User: What is the target, and where does the binder sit?

Target: MATTTLDLGCGPNPQNPYNADEVYGLDIRQLDNPRIRSADLFVQPIPGPDCEFDFITAFHFIEHLPRVLYVDGRTIFPFVRLMSEVYRKLKPGGIFMSATPNFPHPQAWQDPTHVNIITAETFPVYFAGPDPTARIYGFSGGFEMVKQEQRAHVLFSELRRPLTS

Starting binder: SKLTAIKQLYEALKDEDNRQEFLKNQGFSYMYRLQRNMPDDDDDDDDKEFEEYIGEILAILFDELQRQRHR

Co-folded model of the target and the binder:
């Protein structure tokens, strides 16, 4: 079976860190590439069916997600919502990897569009384990932490959708 | 040697055009796989230095990816 990856907020060059057979991207812009679809992930779902990808990645993307947004008089939680979408879109056993600037490095804060500060506790506490805390905000998944590393100012977080899900 | 090669790569990536071309050819992805596949081995100074260069290159490339993705 051909393996597939989806790179969120990919720009013109979707990345393929797990060496999947087929590389797809998602970006808010309409790019002239049939493997790159367009969506505003602050408010729109990831297009396509459940359990579609072996890998999903996000580089310099997660830190831009508003934590709270009001849309048409309703409160939504775009970061929590996207993490639920990532869980839904991964195959059981699939991997999500996030690379963000790490708190408290200035690069986590200095960009005026960095509205989602990520710490080493964000993914393990809120999105992983048997009772992820983000469920109180409507998170509909449950990841396993695979690995988390800091390299210079970058936090790499790797999560798995469990095989038995 | 692999240490010599990665030091040469690090120096080459100080140039913006080289960073952009390397990213176009899945360079960040390659470096991430290299890091992820490193054995957990603290007792060889050359392997430790090699891993440190991988991390520095990943950070340089991560910053370059930001410039390509904010439109």
């Amino acid at each position: 079976m051909a393996t597939t990856t989806l790179d969120l907020g990919c720009g013109p060059n979707p990345q393929n860190p797990y060496n999947a057979d087929e590389v797809y991207g998602l970006d808010i812009r309409q790019l002239d590439n049939p493997r790159i679809r367009s969506a505003d992930l602050f408010v729109q779902p990831i297009p396509g069916p459940d359990c579609e990808f072996d890998f999903i990645t996000a580089f310099h993307f997660i830190e831009h997600l508003p934590r709270v947004l009001y849309v048409d008089g309703r409160t939504i939680f775009p970061f929590v919502r996207l993490m639920s979408e990532v869980y839904r879109k991964l195959k059981p056993g699939g991997i999500f990897m996030s690379a963000t600037p790490n708190f408290p490095h200035p690069q986590a804060w200095q960009d005026p569009t960095h509205v989602n500060i990520i710490t080493a506790e964000t993914f393990p506490v809120y999105f992983a384990g048997p009772d992820p805390t983000a469920r109180i905000y409507g998170f509909s998944g449950g990841f396993e932490m695979v690995k988390q590393e800091q390299r210079a100012h970058v936090l790499f977080s790797e999560l798995r959708r469990p095989l038995t899900s | 040697s692999k240490l010599t090669a990665i030091k040469q790569l690090y120096e080459a990536l100080k140039d913006e055009d080289n960073r952009q071309e390397f990213l176009k050819n899945q360079g960040f992805s390659y470096m991430y796989r290299l890091q992820r596949n490193m054995p957990d081995d603290d007792d060889d100074d050359d392997d430790k230095e090699f891993e440190e260069y991988i991390g520095e290159i990943l950070a340089i490339l991560f910053d370059e990816l930001q410039r390509q993705r904010h439109r």

Advisor: It is a class I SAM-dependent methyltransferase from Roseateles, possibly just one domain. The 71-residue minibinder lays its helices 3 and 4 across the target's Asn13 to Asn19 loop and strand residues including Phe59, Met97, Arg151 and Phe156. All structures and outcomes here are computed, so experiments might disagree.

User: The starting binder is our reference until something beats it. In helix 3, its Gln35 hydrogen-bonds to and lies against target Arg151. Verdict on Q35M?

Advisor: Predicted beneficial, so Q35M enters the reference. Met35 gives up the hydrogen bond but packs against target Glu149, Arg151 and Phe156. A flexible nonpolar chain probably suits this patch, formed by an aromatic ring and the carbon stems of charged residues.

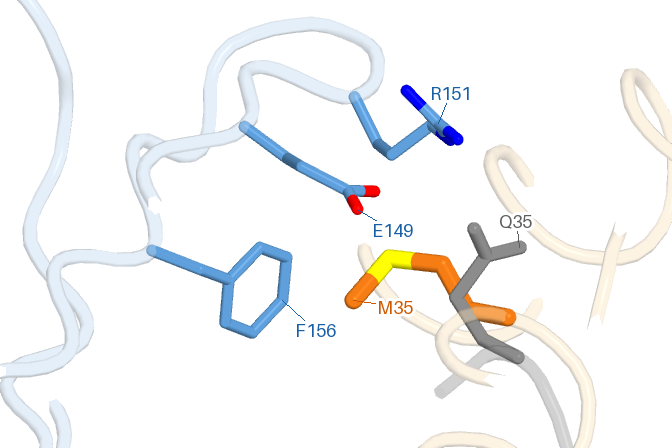
Q35M, with the old side chain gray, the new one orange, and target Glu149, Arg151 and Phe156 blue. Each close-up shows one of several predicted models, with close polar atoms joined by dashes; a bond that most other predictions lack is treated as absent in the text.

User: Binder Arg69, in the tail, forms a salt bridge with target Asp7 and hydrogen bonds to the Gly9, Cys10 and Phe59 backbone. Is R69Y worth synthesizing for tighter binding?

Advisor: Probably not; predicted binding looks unchanged. Tyr69 rests on target Phe61 and His64 instead, so aromatic packing may offset the lost polar bonds.

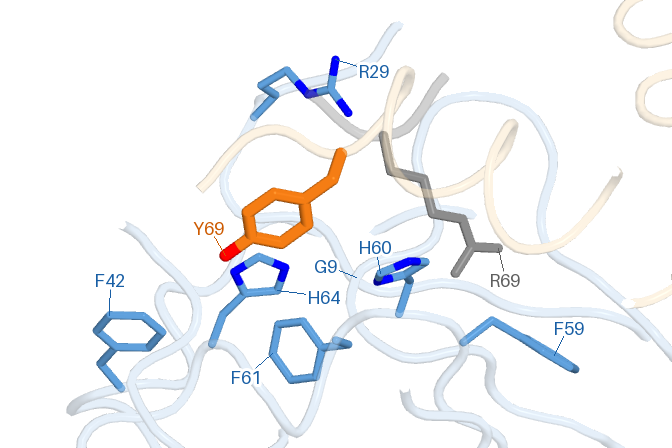
R69Y near target Gly9, Phe59, Phe61 and His64.

User: Does binding survive R69Q, which replaces the same arginine and its charge?

Advisor: Yes, it is predicted to stay level. Gln69 keeps backbone hydrogen bonds to target Gly9 and Phe59 and leans on His60. The salt bridge seems dispensable.

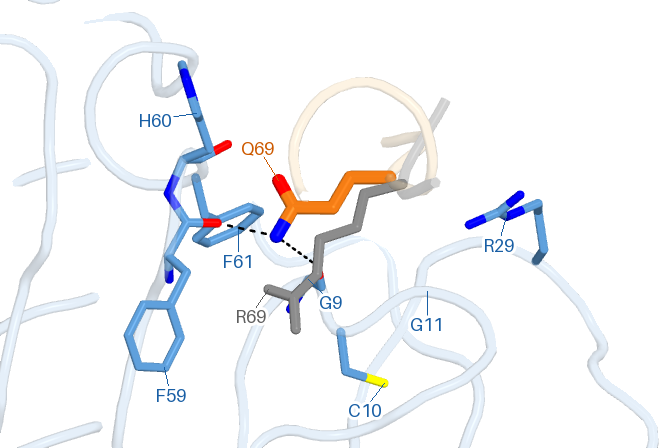
R69Q near target Gly9, Phe59 and His60.

User: Binder Arg33, in helix 3, touches target Asn19, while the binder's loop residue Asp40 has no lasting contact. Would R33K with D40E outcompete the reference?

Advisor: Plausibly not; they are evenly matched in the predictions. Lys33 only grazes target Pro17 and Asn19, and Glu40 makes no stable contact either. Both edits preserve charge, which may explain the tie.

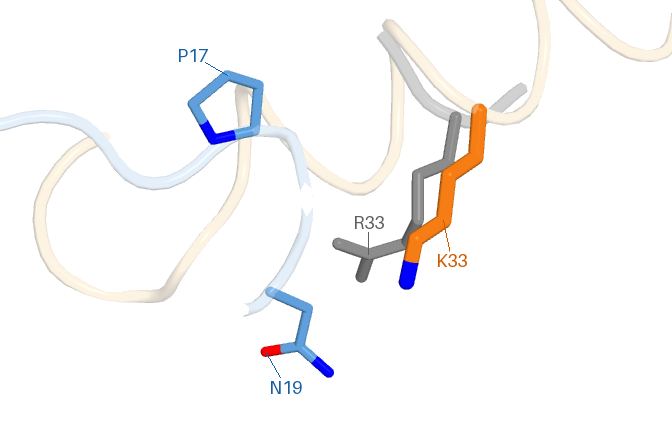
R33K beside target Pro17 and Asn19.

User: Suppose someone swaps in R69F, replacing the arginine that bridges to target Asp7. Is that an upgrade?

Advisor: No, the predictions call it a wash. Like tyrosine, Phe69 settles against target Phe61 and His64, apparently an even trade for the polar network.

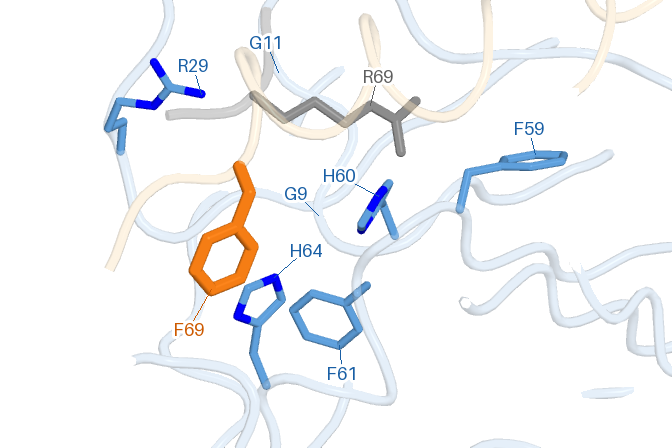
R69F near target Phe59, Phe61 and His64.

User: In helix 4, binder Ala59 brushes target Ala152, His153 and Val154, while binder Gln66 packs against target His60 and hydrogen-bonds to Asp111. If the reference acquires A59G and Q66G, which way does binding move?

Advisor: Upward, the predictions suggest, and both edits carry forward. Gly59 brushes the same residues, Gly66 hardly reaches target His60, and binder Asp63 gains a hydrogen bond to target Gln107. Smaller residues might let the helix seat better, although glycine usually destabilizes helices. The contacts offer no clear explanation, and neither edit can be credited alone.

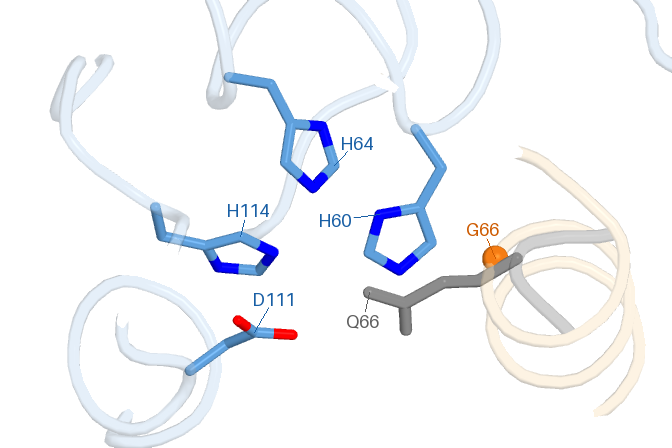
Q66G near target His60, His64 and Asp111.

User: Binder Phe28, in helix 3, packs against target Phe59 and Phe156. Verdict on F28I?

Advisor: Beneficial by prediction, and it joins the reference. Ile28 keeps target Phe59 and exchanges Phe156 for Gln15. Binder Leu23 and Gln26 also gain contacts with target Gln15, though some contacts elsewhere go, including the recent bond to Gln107. The smaller side chain may let the binder nestle closer to the target loop.

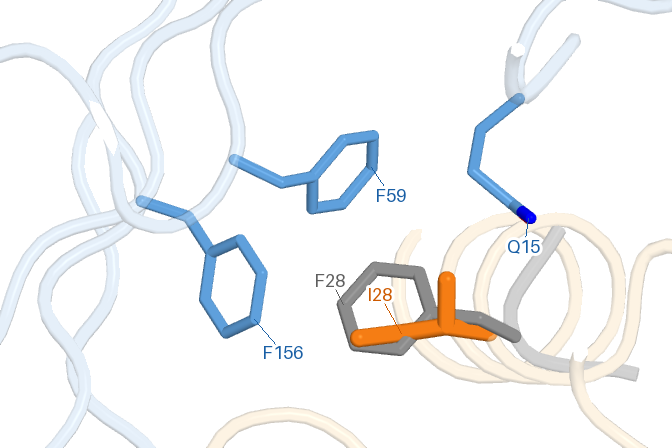
F28I among target Gln15, Phe59 and Phe156.

User: The binder's terminal Arg71 forms a salt bridge with target Asp40 and rests on Phe42. Is R71I worth making for tighter binding?

Advisor: Probably not; modelled binding is about the same. Ile71 packs against target Phe42, Phe61 and His64, while binder Arg69 loses its bridge to target Asp7. The added nonpolar contact may just balance the lost charge pairs.

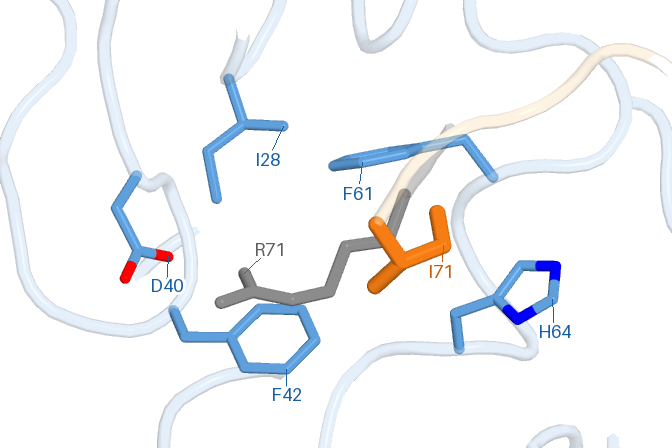
R71I near target Asp40, Phe42, Phe61 and His64.

User: Binder Arg69 still pairs with target Asp7 and the nearby backbone in the reference. Does binding survive R69K intact?

Advisor: Yes, intact and no better, as modelled. Lys69 hydrogen-bonds to the backbone of target Gly9 and Phe59 and touches Cys10, without the salt bridge. This position seems tolerant of quite different side chains.

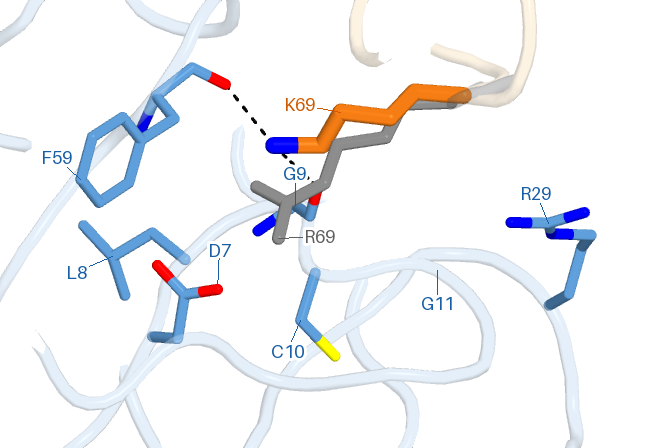
R69K near target Asp7, Gly9, Cys10 and Phe59.

User: Binder Glu51, in helix 4, forms a salt bridge with target Arg151. Would E51Y outcompete the reference?

Advisor: No, it is predicted to lose by a wide margin. Tyr51 lies against target Arg151 but cannot pair with its charge. Helix 3 also loses contacts with the target loop, and binder Arg36 ends up near the like-charged target Lys147. The salt bridge probably helps position the whole binder.

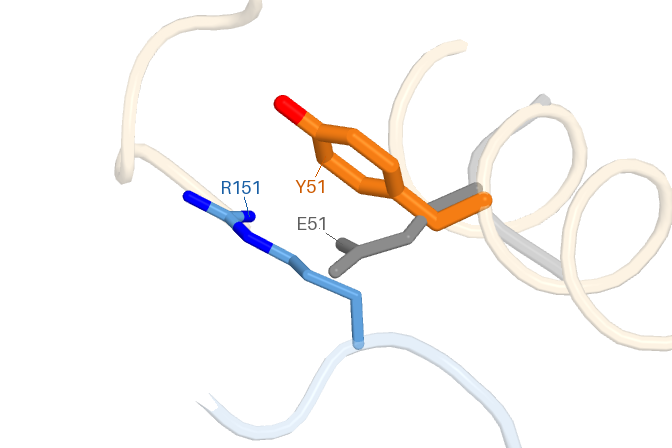
E51Y beside target Arg151, with the old binder laid onto the new pose.

User: Suppose R71Y replaces the arginine contacting target Asp40 and Phe42. Would that be an upgrade?

Advisor: No, it is computed to be a wash. Tyr71 hydrogen-bonds to target Asp40 and packs against the target's Ile28, Phe42 and His64, which seems to make up for the salt bridge and no more.

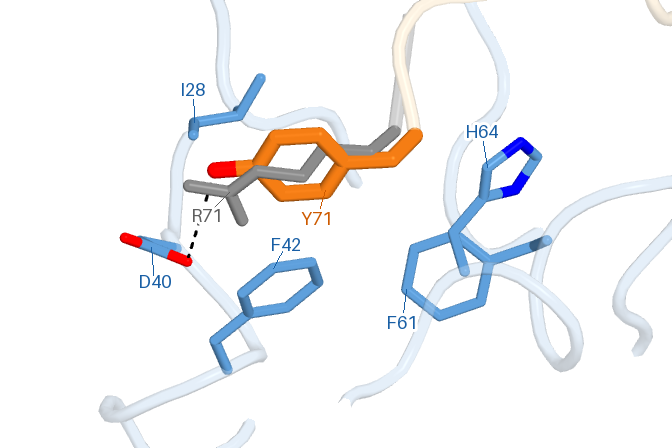
R71Y near target Ile28, Asp40, Phe42 and His64.

User: If the reference acquires R71W in place of that same salt-bridging arginine, where does binding go?

Advisor: Probably nowhere; the prediction stays flat. Trp71 spreads over target Phe42, Phe61, His64 and Thr113. Extra contact may count for little at a chain end, which is often mobile.

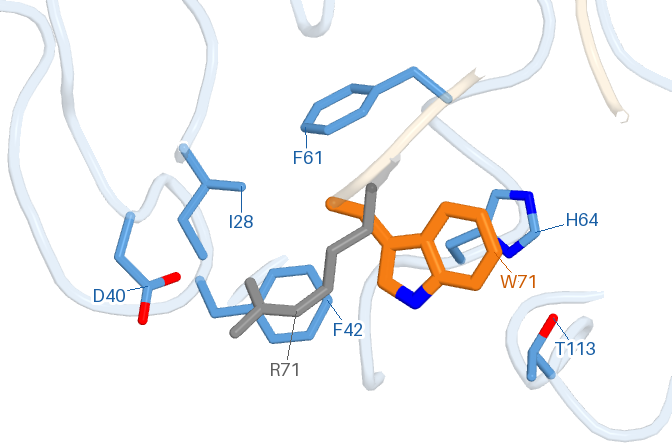
R71W near target Phe42, Phe61, His64 and Thr113.

User: Binder Ser29, in helix 3, hydrogen-bonds to target Gln15 and the Asn16 backbone, and sits against Asn16 and Pro17. Verdict on S29M?

Advisor: Predicted detrimental. Met29 touches target Pro17 and Asn19 but makes none of those bonds, and binder Leu23 and Gln26 also lose hydrogen bonds to the loop. This close fit probably needs a small polar residue.

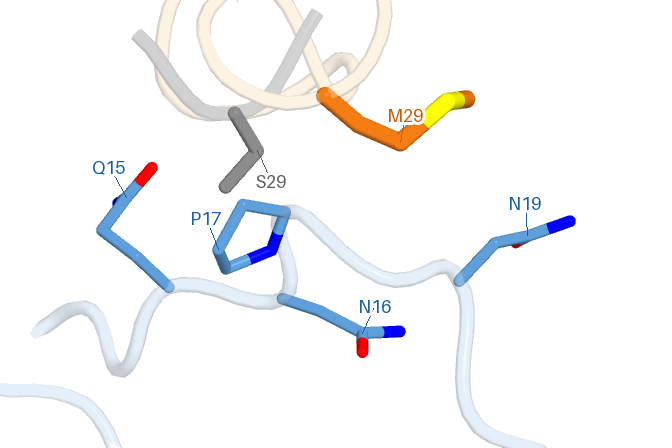
S29M beside target Gln15, Asn16, Pro17 and Asn19.

User: In the current reference, binder Arg33 hydrogen-bonds to the backbone of target Asn16 and Pro17 and packs against Pro17 and Asn19. Is R33Q worth synthesizing for tighter binding?

Advisor: No, it is expected to bind worse. Gln33 holds only target Pro17, so it may lack the reach or charge to grip the loop. Lysine is tolerated alongside D40E, but on an earlier reference whose arginine lacks these bonds.

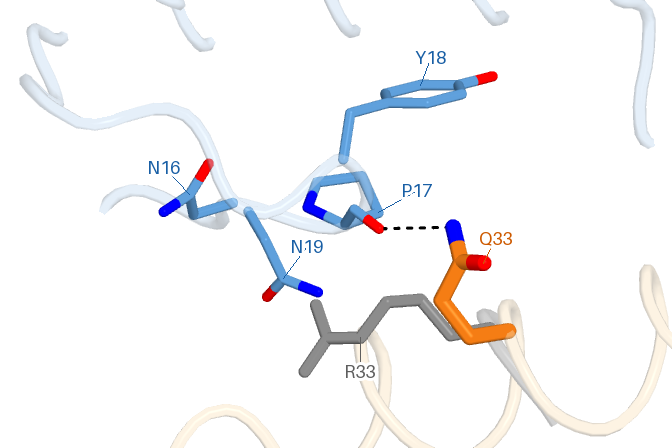
R33Q beside target Asn16, Pro17 and Asn19.

User: Binder Tyr32, in helix 3, packs against target Pro17, Tyr18, Met97 and Phe156, and hydrogen-bonds to Tyr18. Does binding survive Y32D intact?

Advisor: No, predicted binding weakens sharply. Asp32 scarcely reaches target Pro17, and binder Leu23 and Gln26 lose contacts with the loop. The edit likely empties a largely nonpolar pocket and puts an unpaired charge beside it.

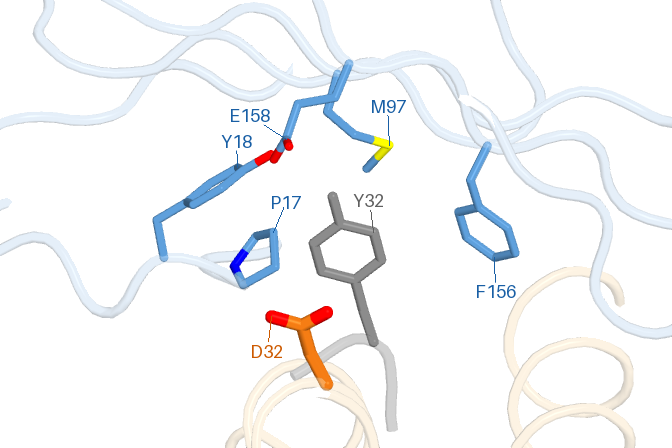
Y32D near target Pro17, Tyr18, Met97 and Phe156.

User: Binder Ile28 packs against target Gln15 and Phe59, while binder Arg69 bonds to target Asp7 and the nearby backbone. Would I28V with R69Q outcompete the reference?

Advisor: No, the predictions have it losing. Val28 touches the same two residues, Gln69 keeps only a hydrogen bond to the target Gly9 backbone, and binder Leu23, Gln26 and Arg33 each lose a loop contact. R69Q alone is neutral on an earlier reference, which points toward the shorter valine, but I28V is never tested alone.

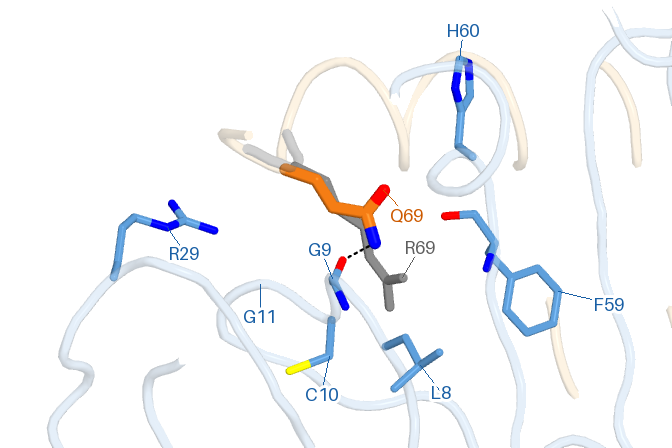
R69Q near target Gly9, Cys10 and Phe59.

User: Which design comes out best overall?

Advisor: The one carrying Q35M, A59G, Q66G and F28I. It is predicted to bind far better than the start, with a confidently modelled interface.

Best binder: SKLTAIKQLYEALKDEDNRQEFLKNQGISYMYRLMRNMPDDDDDDDDKEFEEYIGEILGILFDELGRQRHR

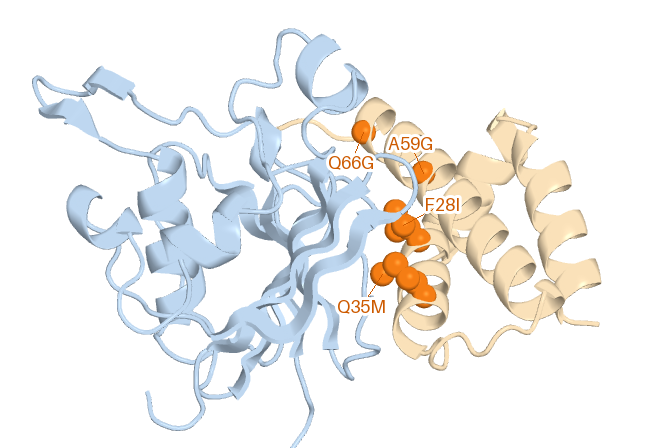
The final complex, with the target pale blue, the binder pale orange, and side chains that differ from the start as orange spheres.

User: So what does this target want from a binder?

Advisor: The predictions favor a helix 3 fitted closely to the target's Gln15 to Asn19 loop. On the binder, that means isoleucine over phenylalanine at 28, a small hydrogen-bonding serine at 29, and a long, positive arginine at 33. Tyr32 fills the pocket between that loop and the target's strands. Around target Arg151, they favor nonpolar methionine at binder position 35 and an acidic partner at 51.

In helix 4, binder Leu58, Phe62 and Leu65 supply nonpolar packing, though no trial tests them, and glycines at 59 and 66 are favored as a pair. Tail positions 69 and 71 accept varied side chains with no predicted gain from any single edit.

The predictions argue against bulk at 29, glutamine at 33, I28V combined with R69Q, and above all against trading the ring at 32 for a small acid or the acid at 51 for a ring.